A tryptophan sat at the heart of this site on a Glycoside Hydrolase Family 24 protein from Mucoromycota, in a loop that ran on through a tyrosine and a string of glycines. The loop offered aromatic rings to lean against and backbone groups for hydrogen bonds. A 68-residue minibinder laid the first of its two helices across it.

Target sequence: MRRAQHVNNEGLALIERFEGFRPNFYKDPVGIKTIGYGHACHVNDCSNIRPPISHAEGEALLKKDLARFEKCVESLTRTKLNTNQFSALCSFTLNLGCGAYQESTLRRKLNAGDTKGASLEFRKWVYGGGKILPGLVRRRKAERDLFCKSGGC

Starting binder: MTEEEEDKLYMMQQELHQKIRRNERLIFVLEEEAKDPRKREIAERKIRQLRRSIAILEVLIKFVFPKL

Predicted starting complex, target first:
Amino acid sequence: MRRAQHVNNEGLALIERFEGFRPNFYKDPVGIKTIGYGHACHVNDCSNIRPPISHAEGEALLKKDLARFEKCVESLTRTKLNTNQFSALCSFTLNLGCGAYQESTLRRKLNAGDTKGASLEFRKWVYGGGKILPGLVRRRKAERDLFCKSGGC
Amino acid sequence: MTEEEEDKLYMMQQELHQKIRRNERLIFVLEEEAKDPRKREIAERKIRQLRRSIAILEVLIKFVFPKL
């Protein structure tokens, strides 16, 4: 029986570090009402949220948001992933979107059994607004470090 | 291909992925709006438009730009 994978605690901490925490509602860059660790609200979904929220409430929202990206990584990855690799890929995919992972050379190399080569692909995903963003450079490095933590790089 | 040309290609391809991600976030919000019968028709029309835009952007990524 296959067990559904979930992002581990180190992966959650990584995502929380880079998404940051906001206890009150704010608007993201596209104008979407947002709270916690980047939780994008639906009109009905956030109607029961009473700010300020705690870090624990924010993390619960993040875990709910991660389910789609966990499914994305599971469905698109044909090799067995240790929990650190899985969590790093979920952080990558949460940040960049499922389509980016789907079309990436990272995924192709990983599915071909080239785990070291896949690990070298994180560093390429550092552009935003027409330039290299130092925050993305730091995030990709942290994601690669997690991906490689249990070896295979 | 030169390093400068490769960097510009990565930047352009990543901008297309960012547009797709933005549209996916908007679809996520609109899917919840579509649960309200009063908003459903307008929300579903906007979702179809965003999905069509995503499909076009995906073709550009796969067909026009080399793999990232």
């Amino acid at each position: 029986m296959r067990r559904a994978q979930h992002v581990n605690n180190e992966g959650l901490a990584l995502i929380e570090r880079f998404e940051g925490f906001r206890p009150n509602f704010y608007k993201d860059p596209v104008g979407i009402k947002t709270i916690g660790y980047g939780h994008a609200c639906h009109v009905n979904d956030c109607s029961n949220i009473r700010p300020p929220i705690s870090h624990a409430e924010g993390e619960a929202l993040l875990k709910k948001d991660l389910a789609r990206f966990e499914k994305c990584v599971e469905s698109l990855t044909r090799t067995k992933l240790n929990t650190n690799q899985f969590s790093a890929l979920c952080s990558f995919t949460l940040n960049l979107g499922c389509g980016a992972y789907q079309e990436s050379t990272l995924r192709r190399k990983l599915n071909a059994g080239d785990t070291k080569g896949a690990s070298l692909e994180f560093r390429k995903w550092v552009y935003g607004g027409g330039k290299i963003l130092p925050g993305l450079v730091r995030r990709r490095k942290a994601e690669r470090d997690l991906f490689c933590k249990s070896g295979g790089c | 291909m030169t390093e400068e040309e490769e960097d510009k290609l990565y930047m352009m391809q990543q901008e297309l992925h960012q547009k797709i991600r933005r549209n996916e976030r908007l679809i996520f919000v609109l899917e919840e709006e579509a649960k309200d019968p009063r908003k459903r028709e307008i929300a579903e029309r906007k979702i179809r438009q965003l999905r069509r835009s995503i499909a076009i952007l995906e073709v550009l990524i796969k067909f026009v730009f080399p793999k990232l």

All structures and effects on binding here were computed predictions, not measurements. Each mutant carried one or two swaps in the template, the best binder design up to that point.

## Lys62 to Arg, Lys67 to Trp

Swapping Lys62 to Arg and Lys67 to Trp left predicted binding about the same. On the second helix, Lys62 had formed a salt bridge with target Glu103, which arginine only grazed. Trp67 stayed against target Arg108 and removed a close pairing of positive charges. Gain and loss may have cancelled, and neither swap was kept.

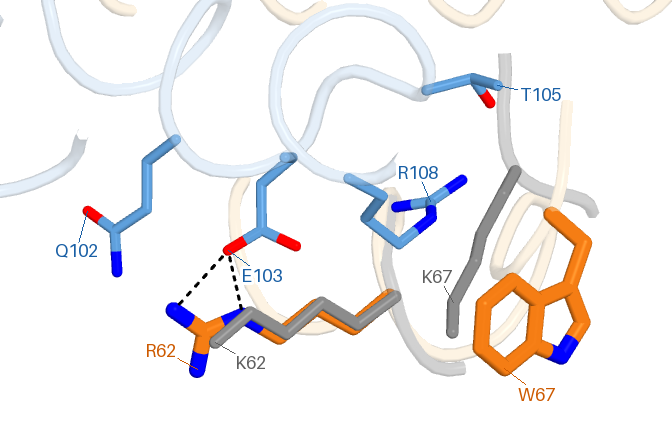
Lys62 to Arg and Lys67 to Trp, with old side chains in gray, new ones in orange and target residues, including Glu103 and Arg108, in blue. Each close-up shows one of several predicted models, with close polar atoms joined by dashes; the text goes by what most predictions agree on, which may be fewer bonds.

## Gln14 to Asn, Val59 to Glu

Together, Gln14 to Asn and Val59 to Glu were predicted to boost binding. The shorter amide at 14, on the first helix, still nestled against target Trp125 and Tyr127, keeping backbone hydrogen bonds to Val126 and Tyr127 but not Lys124. It may have let its neighbors settle closer, since binder Tyr10 now bonded to target Lys124 and binder Gln13 reached the tryptophan. Position 59 made no lasting contact, though its contribution could not be separated. This mutant became the template.

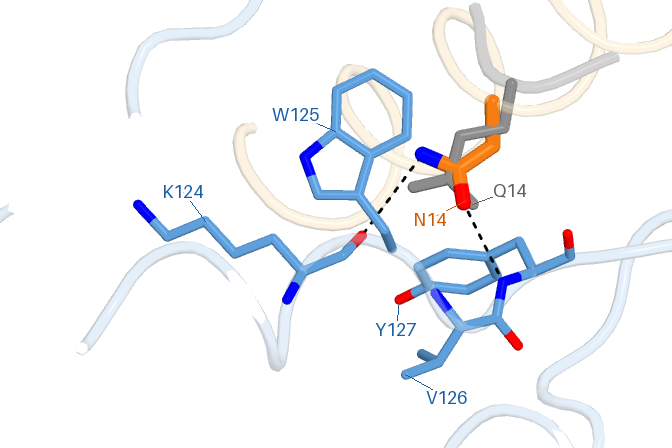
Gln14 to Asn beside target Lys124, Trp125, Val126 and Tyr127.

## Gln13 to Leu, Lys67 to Arg

With Gln13 to Leu and Lys67 to Arg, the mutant was predicted to bind more weakly. Leucine still touched target Trp125, and position 67 stayed on the fringe near target Arg108. Binder Tyr10 moved its hydrogen bond from target Lys124 to Thr105, while binder Glu6 gained a salt bridge to that lysine. These trades gave no clear explanation, and the template stood.

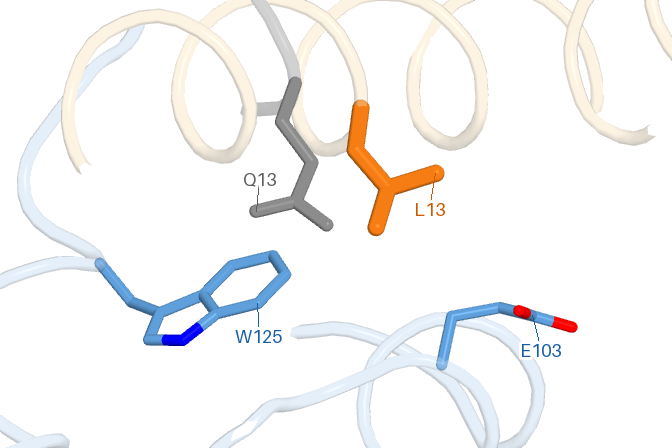
Gln13 to Leu near target Glu103 and Trp125.

## Met11 to Arg, Arg52 to Ile

Pairing Met11 to Arg with Arg52 to Ile was predicted to diminish binding. Arg11 lay against target Tyr127 and Gly130 just as methionine had, and position 52, on the second helix, had no steady partner on the target. The contacts did not explain the decline. Both swaps were dropped.

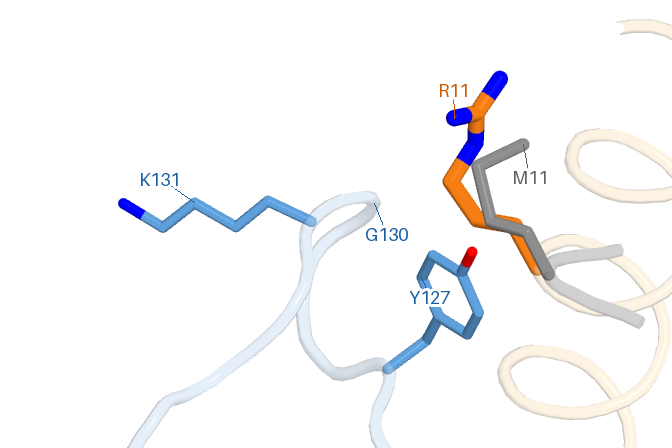
Met11 to Arg with target Tyr127, Gly130 and Lys131.

## Phe28 to Gln

The single swap Phe28 to Gln was predicted to diminish binding sharply. The ring had rested on target His42, far along the first helix, and without it the binder could not be placed reliably. A flexible polar amide was probably a poor substitute for a broad aromatic face. The template kept its ring.

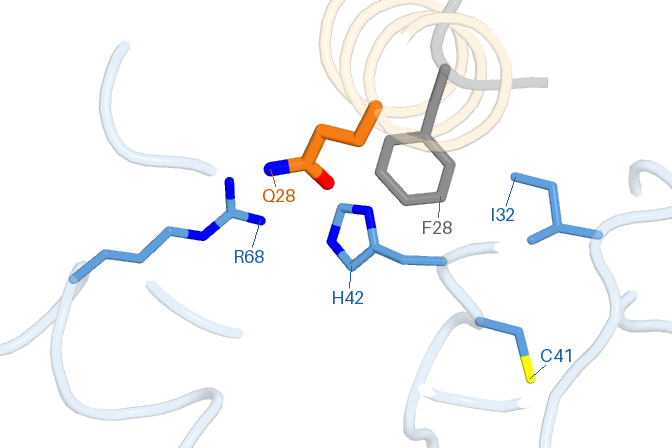
Phe28 to Gln with target Ile32, His42 and Arg68.

## Glu15 to Asp

Shortening Glu15 to Asp made little difference to predicted binding. Glutamate had hydrogen-bonded to the backbone of target Gly129 and Gly130, and aspartate still reached Gly129. A carboxylate holding part of the glycine loop apparently sufficed, but the swap was not adopted.

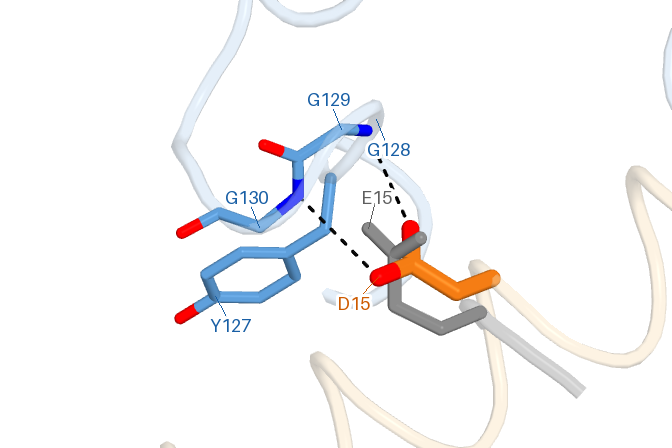
Glu15 to Asp beside the target loop from Tyr127 to Gly130.

## Asn14 to Trp, Arg21 to Pro

The mutant carrying Asn14 to Trp and Arg21 to Pro was predicted to bind far more weakly. Asn14 had bonded to the target backbone at Val126 and Tyr127, and Arg21 at Leu94, but now no dependable binding arrangement emerged. Tryptophan may have been too bulky, and proline tends to break helices. Either could have been responsible, and both were discarded.

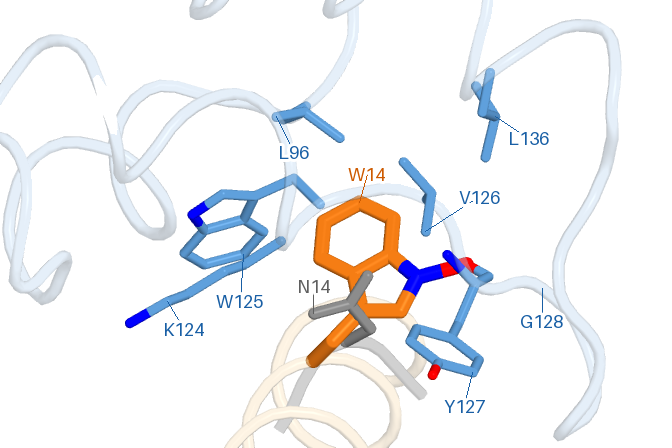
Asn14 to Trp among target Leu96, Trp125, Val126 and Tyr127.

## Tyr10 to Asp, Glu15 to Ser

Changing Tyr10 to Asp and Glu15 to Ser was predicted to diminish binding. Asp10 replaced a hydrogen bond to target Lys124 with a salt bridge, but sat near the like charge of target Glu121. Ser15 let go of the glycine loop. The binder shifted, and new salt bridges from its Asp7 to target Arg123 and Lys124 apparently could not compensate. The template was unchanged.

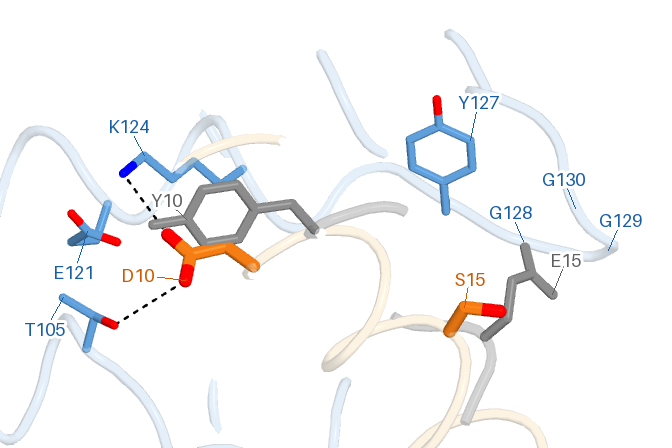
Tyr10 to Asp and Glu15 to Ser with target Glu121, Lys124, Gly129 and Gly130.

## Asp7 to Glu

Predicted binding held level after the swap of Asp7 to Glu. Aspartate had only brushed target Tyr127, whereas the longer glutamate leaned on it and formed a hydrogen bond. Changes elsewhere, including binder Phe28 leaving target His42 for Arg68, may have offset this. Asp7 stayed.

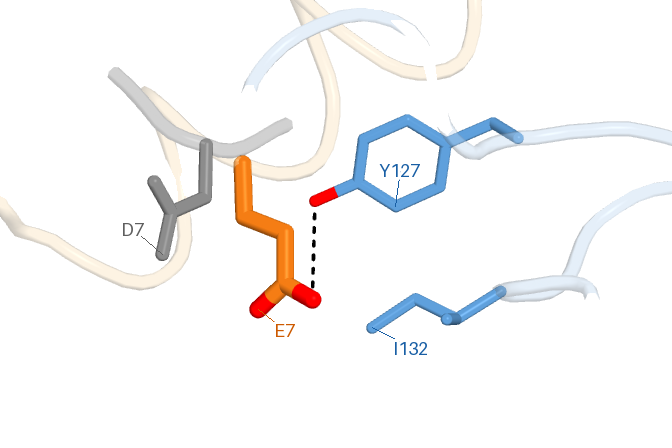
Asp7 to Glu near target Tyr127 and Ile132.

## Gln13 to Glu, Leu26 to Trp

Much weaker binding was predicted for Gln13 to Glu with Leu26 to Trp. The original residues had touched target Trp125 and Val30, respectively, while the mutant had no trustworthy placement. A new charge near target Glu103 or excess bulk against Val30 could have been the cause. Neither swap went forward.

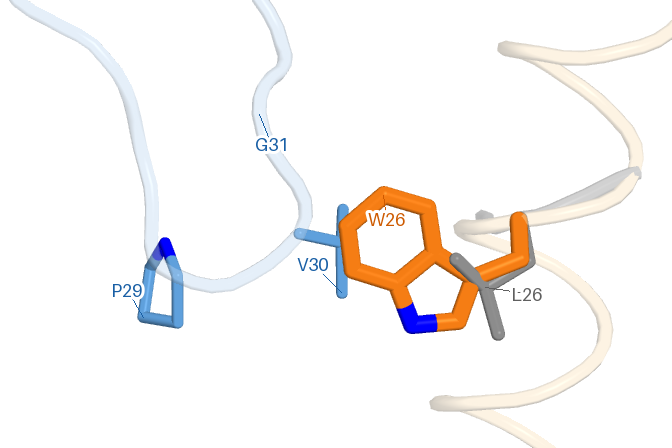
Leu26 to Trp, laid onto the template's pose, near target Pro29, Val30 and Gly31.

## Leu57 to Asp

On its own, Leu57 to Asp was predicted to boost binding greatly. Neither side chain at this second-helix position made steady contact with the target. Elsewhere, binder Tyr10 switched its hydrogen bond from target Lys124 to Glu121, binder Gln13 gained one to the backbone of target Glu103, and binder Arg21 lost its bond to target Leu94. The effect was presumably indirect, perhaps through how the helices sat together. This became the new template.

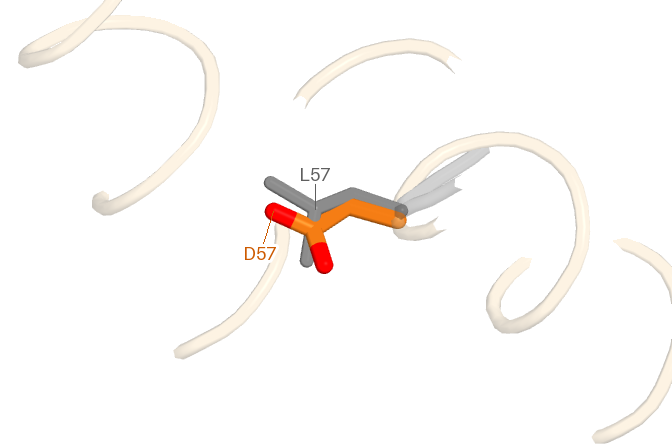
Leu57 to Asp, with no target residue close enough to be drawn.

## Leu16 to Ala, Phe28 to Tyr

A mutant combining Leu16 to Ala and Phe28 to Tyr was predicted to bind more tightly. Tyrosine preserved the aromatic contact with target His42, though not the touch on Ile32, and position 16 stayed out of the interface. Binder Glu6 gained a salt bridge with target Lys124, and binder Phe65 settled against target Glu103 and Ser104. Neither swap could be credited alone, and both entered the template.

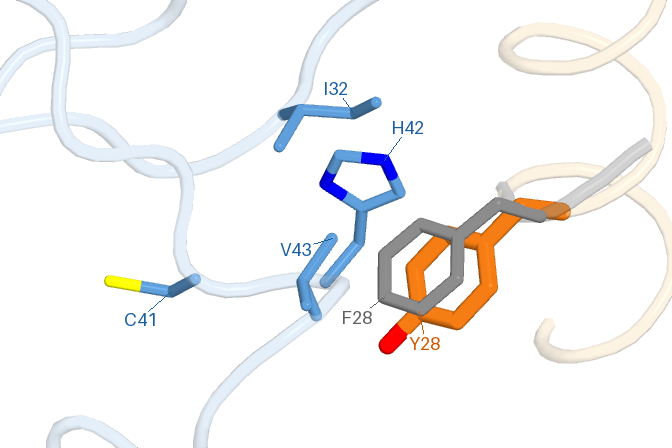
Phe28 to Tyr with target Ile32, Cys41, His42 and Val43.

## Tyr10 to Phe, Leu68 to Phe

Swapping Tyr10 to Phe and Leu68 to Phe was predicted to diminish binding severely. Phe10 touched target Lys124, Trp125 and Tyr127 but lacked the hydroxyl that had bonded to Glu121. At the binder's tail, residue 68 moved its backbone hydrogen bond from target Arg108 to Thr105. Binder Glu6 and Gln13 also lost their polar links, suggesting that extra ring contact could not replace that network. The mutant was set aside.

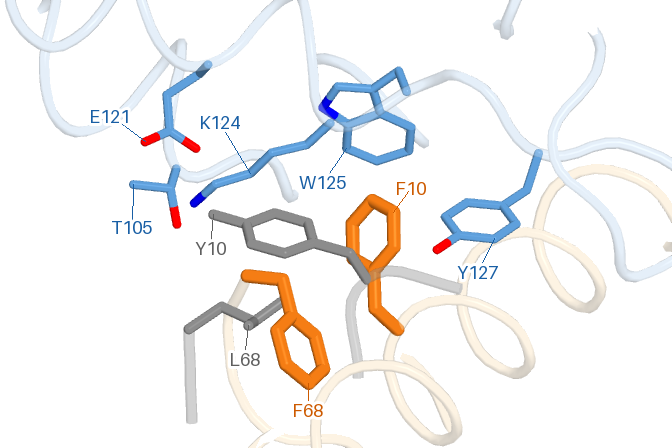
Tyr10 to Phe and Leu68 to Phe with target Thr105, Glu121, Lys124 and Trp125.

## Arg21 to Trp, Ile61 to Arg

With Arg21 to Trp and Ile61 to Arg, predicted binding fell steeply. Arg21 had donated a hydrogen bond to the backbone of target Asn95, whereas tryptophan merely lay against target Phe69 and Gly97. Arg61 touched target Glu103 as isoleucine had, without forming a salt bridge. The lost backbone bond was a plausible cause, though not an isolated one. The template remained.

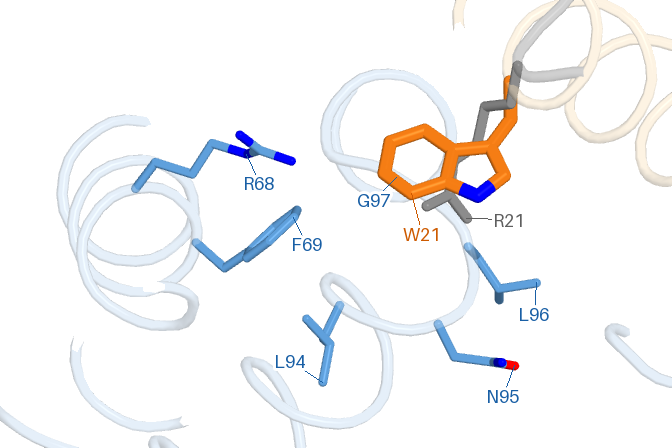
Arg21 to Trp near target Phe69, Asn95, Leu96 and Gly97.

## Tyr10 to Phe, Val29 to Met

The mutant with Tyr10 to Phe and Val29 to Met was predicted to bind far more weakly. Methionine kept valine's contact with target Ile32. Phe10 again lost the bond to target Glu121, and binder Asn14 released the backbone of target Val126 and Tyr127. Two large declines sharing Phe10 pointed toward the missing hydroxyl, although each involved another swap. Nothing was carried forward.

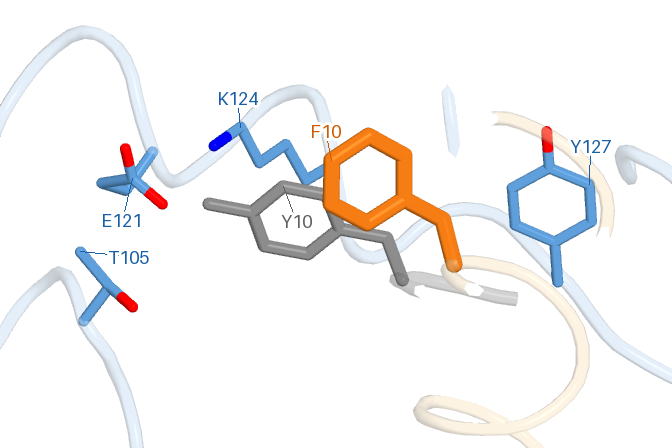
Tyr10 to Phe beside target Glu121, Lys124 and Tyr127.

## Met11 to Arg, Arg38 to Ala

Met11 to Arg together with Arg38 to Ala left predicted binding essentially unchanged. Arg11 covered target Tyr127 and Gly130, its long carbon chain probably standing in for methionine's. Position 38, on the second helix, never held a target contact. Binder Glu15 lost its bond to target Gly129 at no evident cost, and the template stayed.

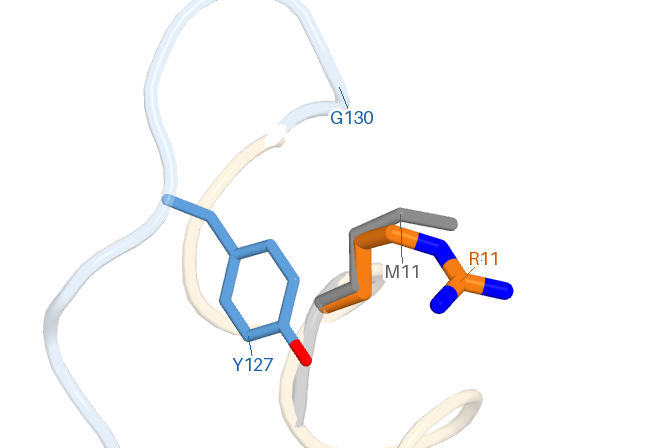
Met11 to Arg next to target Tyr127 and Gly130.

## Met11 to Arg

Alone, Met11 to Arg was predicted neither to boost nor to diminish binding appreciably. Contact with target Tyr127 and Gly130 again survived, and the same Glu15 bond lapsed. This hinted that Arg52 to Ile lay behind the earlier decline, although the template had since changed. Methionine was retained.

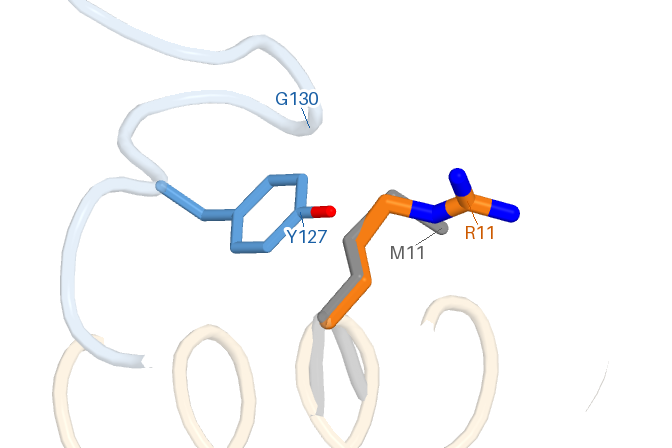
The lone swap Met11 to Arg with target Tyr127 and Gly130.

## Tyr10 to Lys, Met11 to Arg

Combining Tyr10 to Lys with Met11 to Arg was predicted to diminish binding drastically. No reliable complex formed in the model. Since Arg11 alone had been tolerated, suspicion fell on Lys10 or the pairing. Lysine removed the ring that lay on target Lys124 and the hydroxyl that bonded to Glu121, and may have repelled the target's lysine. The pair was rejected.

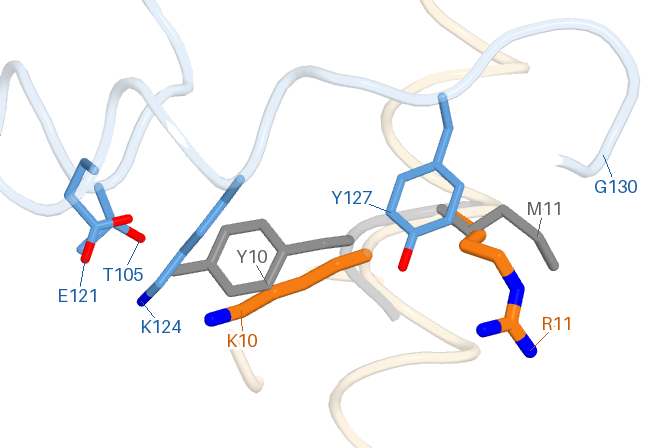
Tyr10 to Lys and Met11 to Arg with target Glu121, Lys124, Tyr127 and Gly130.

## Glu15 to His

After the swap of Glu15 to His, the design was predicted to bind much more weakly. Glutamate had lain along target Gly128 and Gly129 and bonded to the backbone of Gly129 and Gly130. Histidine found no lasting hold, and binder Glu6, Tyr10 and Gln13 lost or changed polar partners. A carboxylate probably suited the loop's backbone NH groups far better than a ring did, so Glu15 stayed.

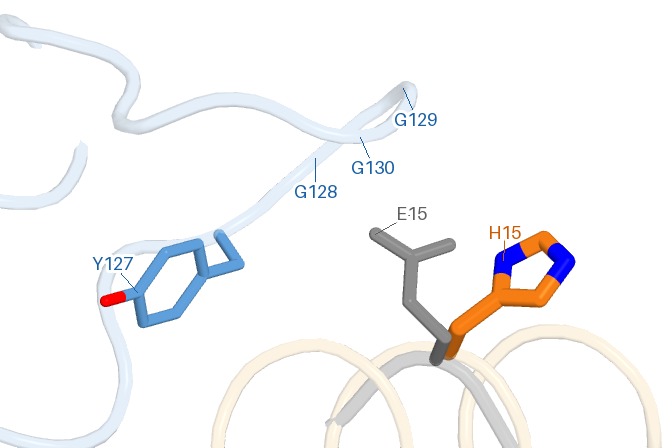
Glu15 to His beside target Tyr127, Gly128, Gly129 and Gly130.

## What the target asked of a binder

The best design was the template produced by Leu16 to Ala and Phe28 to Tyr, which also carried Gln14 to Asn, Val59 to Glu and Leu57 to Asp. It was predicted to bind far more tightly than the start, with a confidently modelled interface.

Final binder: MTEEEEDKLYMMQNEAHQKIRRNERLIYVLEEEAKDPRKREIAERKIRQLRRSIAIDEELIKFVFPKL

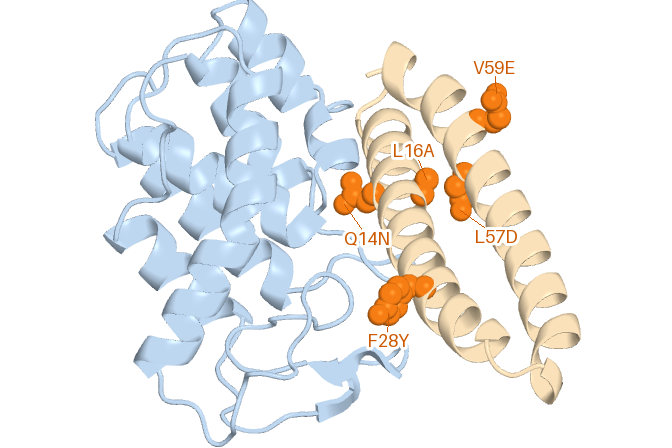
The final complex, with the target in pale blue, the binder in pale orange and side chains that differ from the start as orange spheres.

The predictions favored a first helix that hydrogen-bonded to the target's backbone while covering its Trp125 and Tyr127. On the binder, that meant a small amide at 14, a carboxylate at 15, glutamines at 13 and 18, and arginine at 21, with His17 against the tryptophan. Position 10 favored tyrosine, whose hydroxyl reached target Glu121, while 11 accepted methionine or arginine. Farther along, 28 called for an aromatic ring against target His42, and binder Leu26 and Val29 met target Val30 and Ile32. Salt bridges joined binder Glu6 and Arg25 to target Lys124 and Asp28. Residues outside the interface mattered too, most clearly aspartate at 57.

The clearest things to avoid were glutamine in place of the ring at 28 and histidine in place of the acid at 15. On the less certain evidence of paired swaps, the predictions also disfavored giving up Tyr10, putting tryptophan at 14 or 26, and replacing Gln13 or Arg21.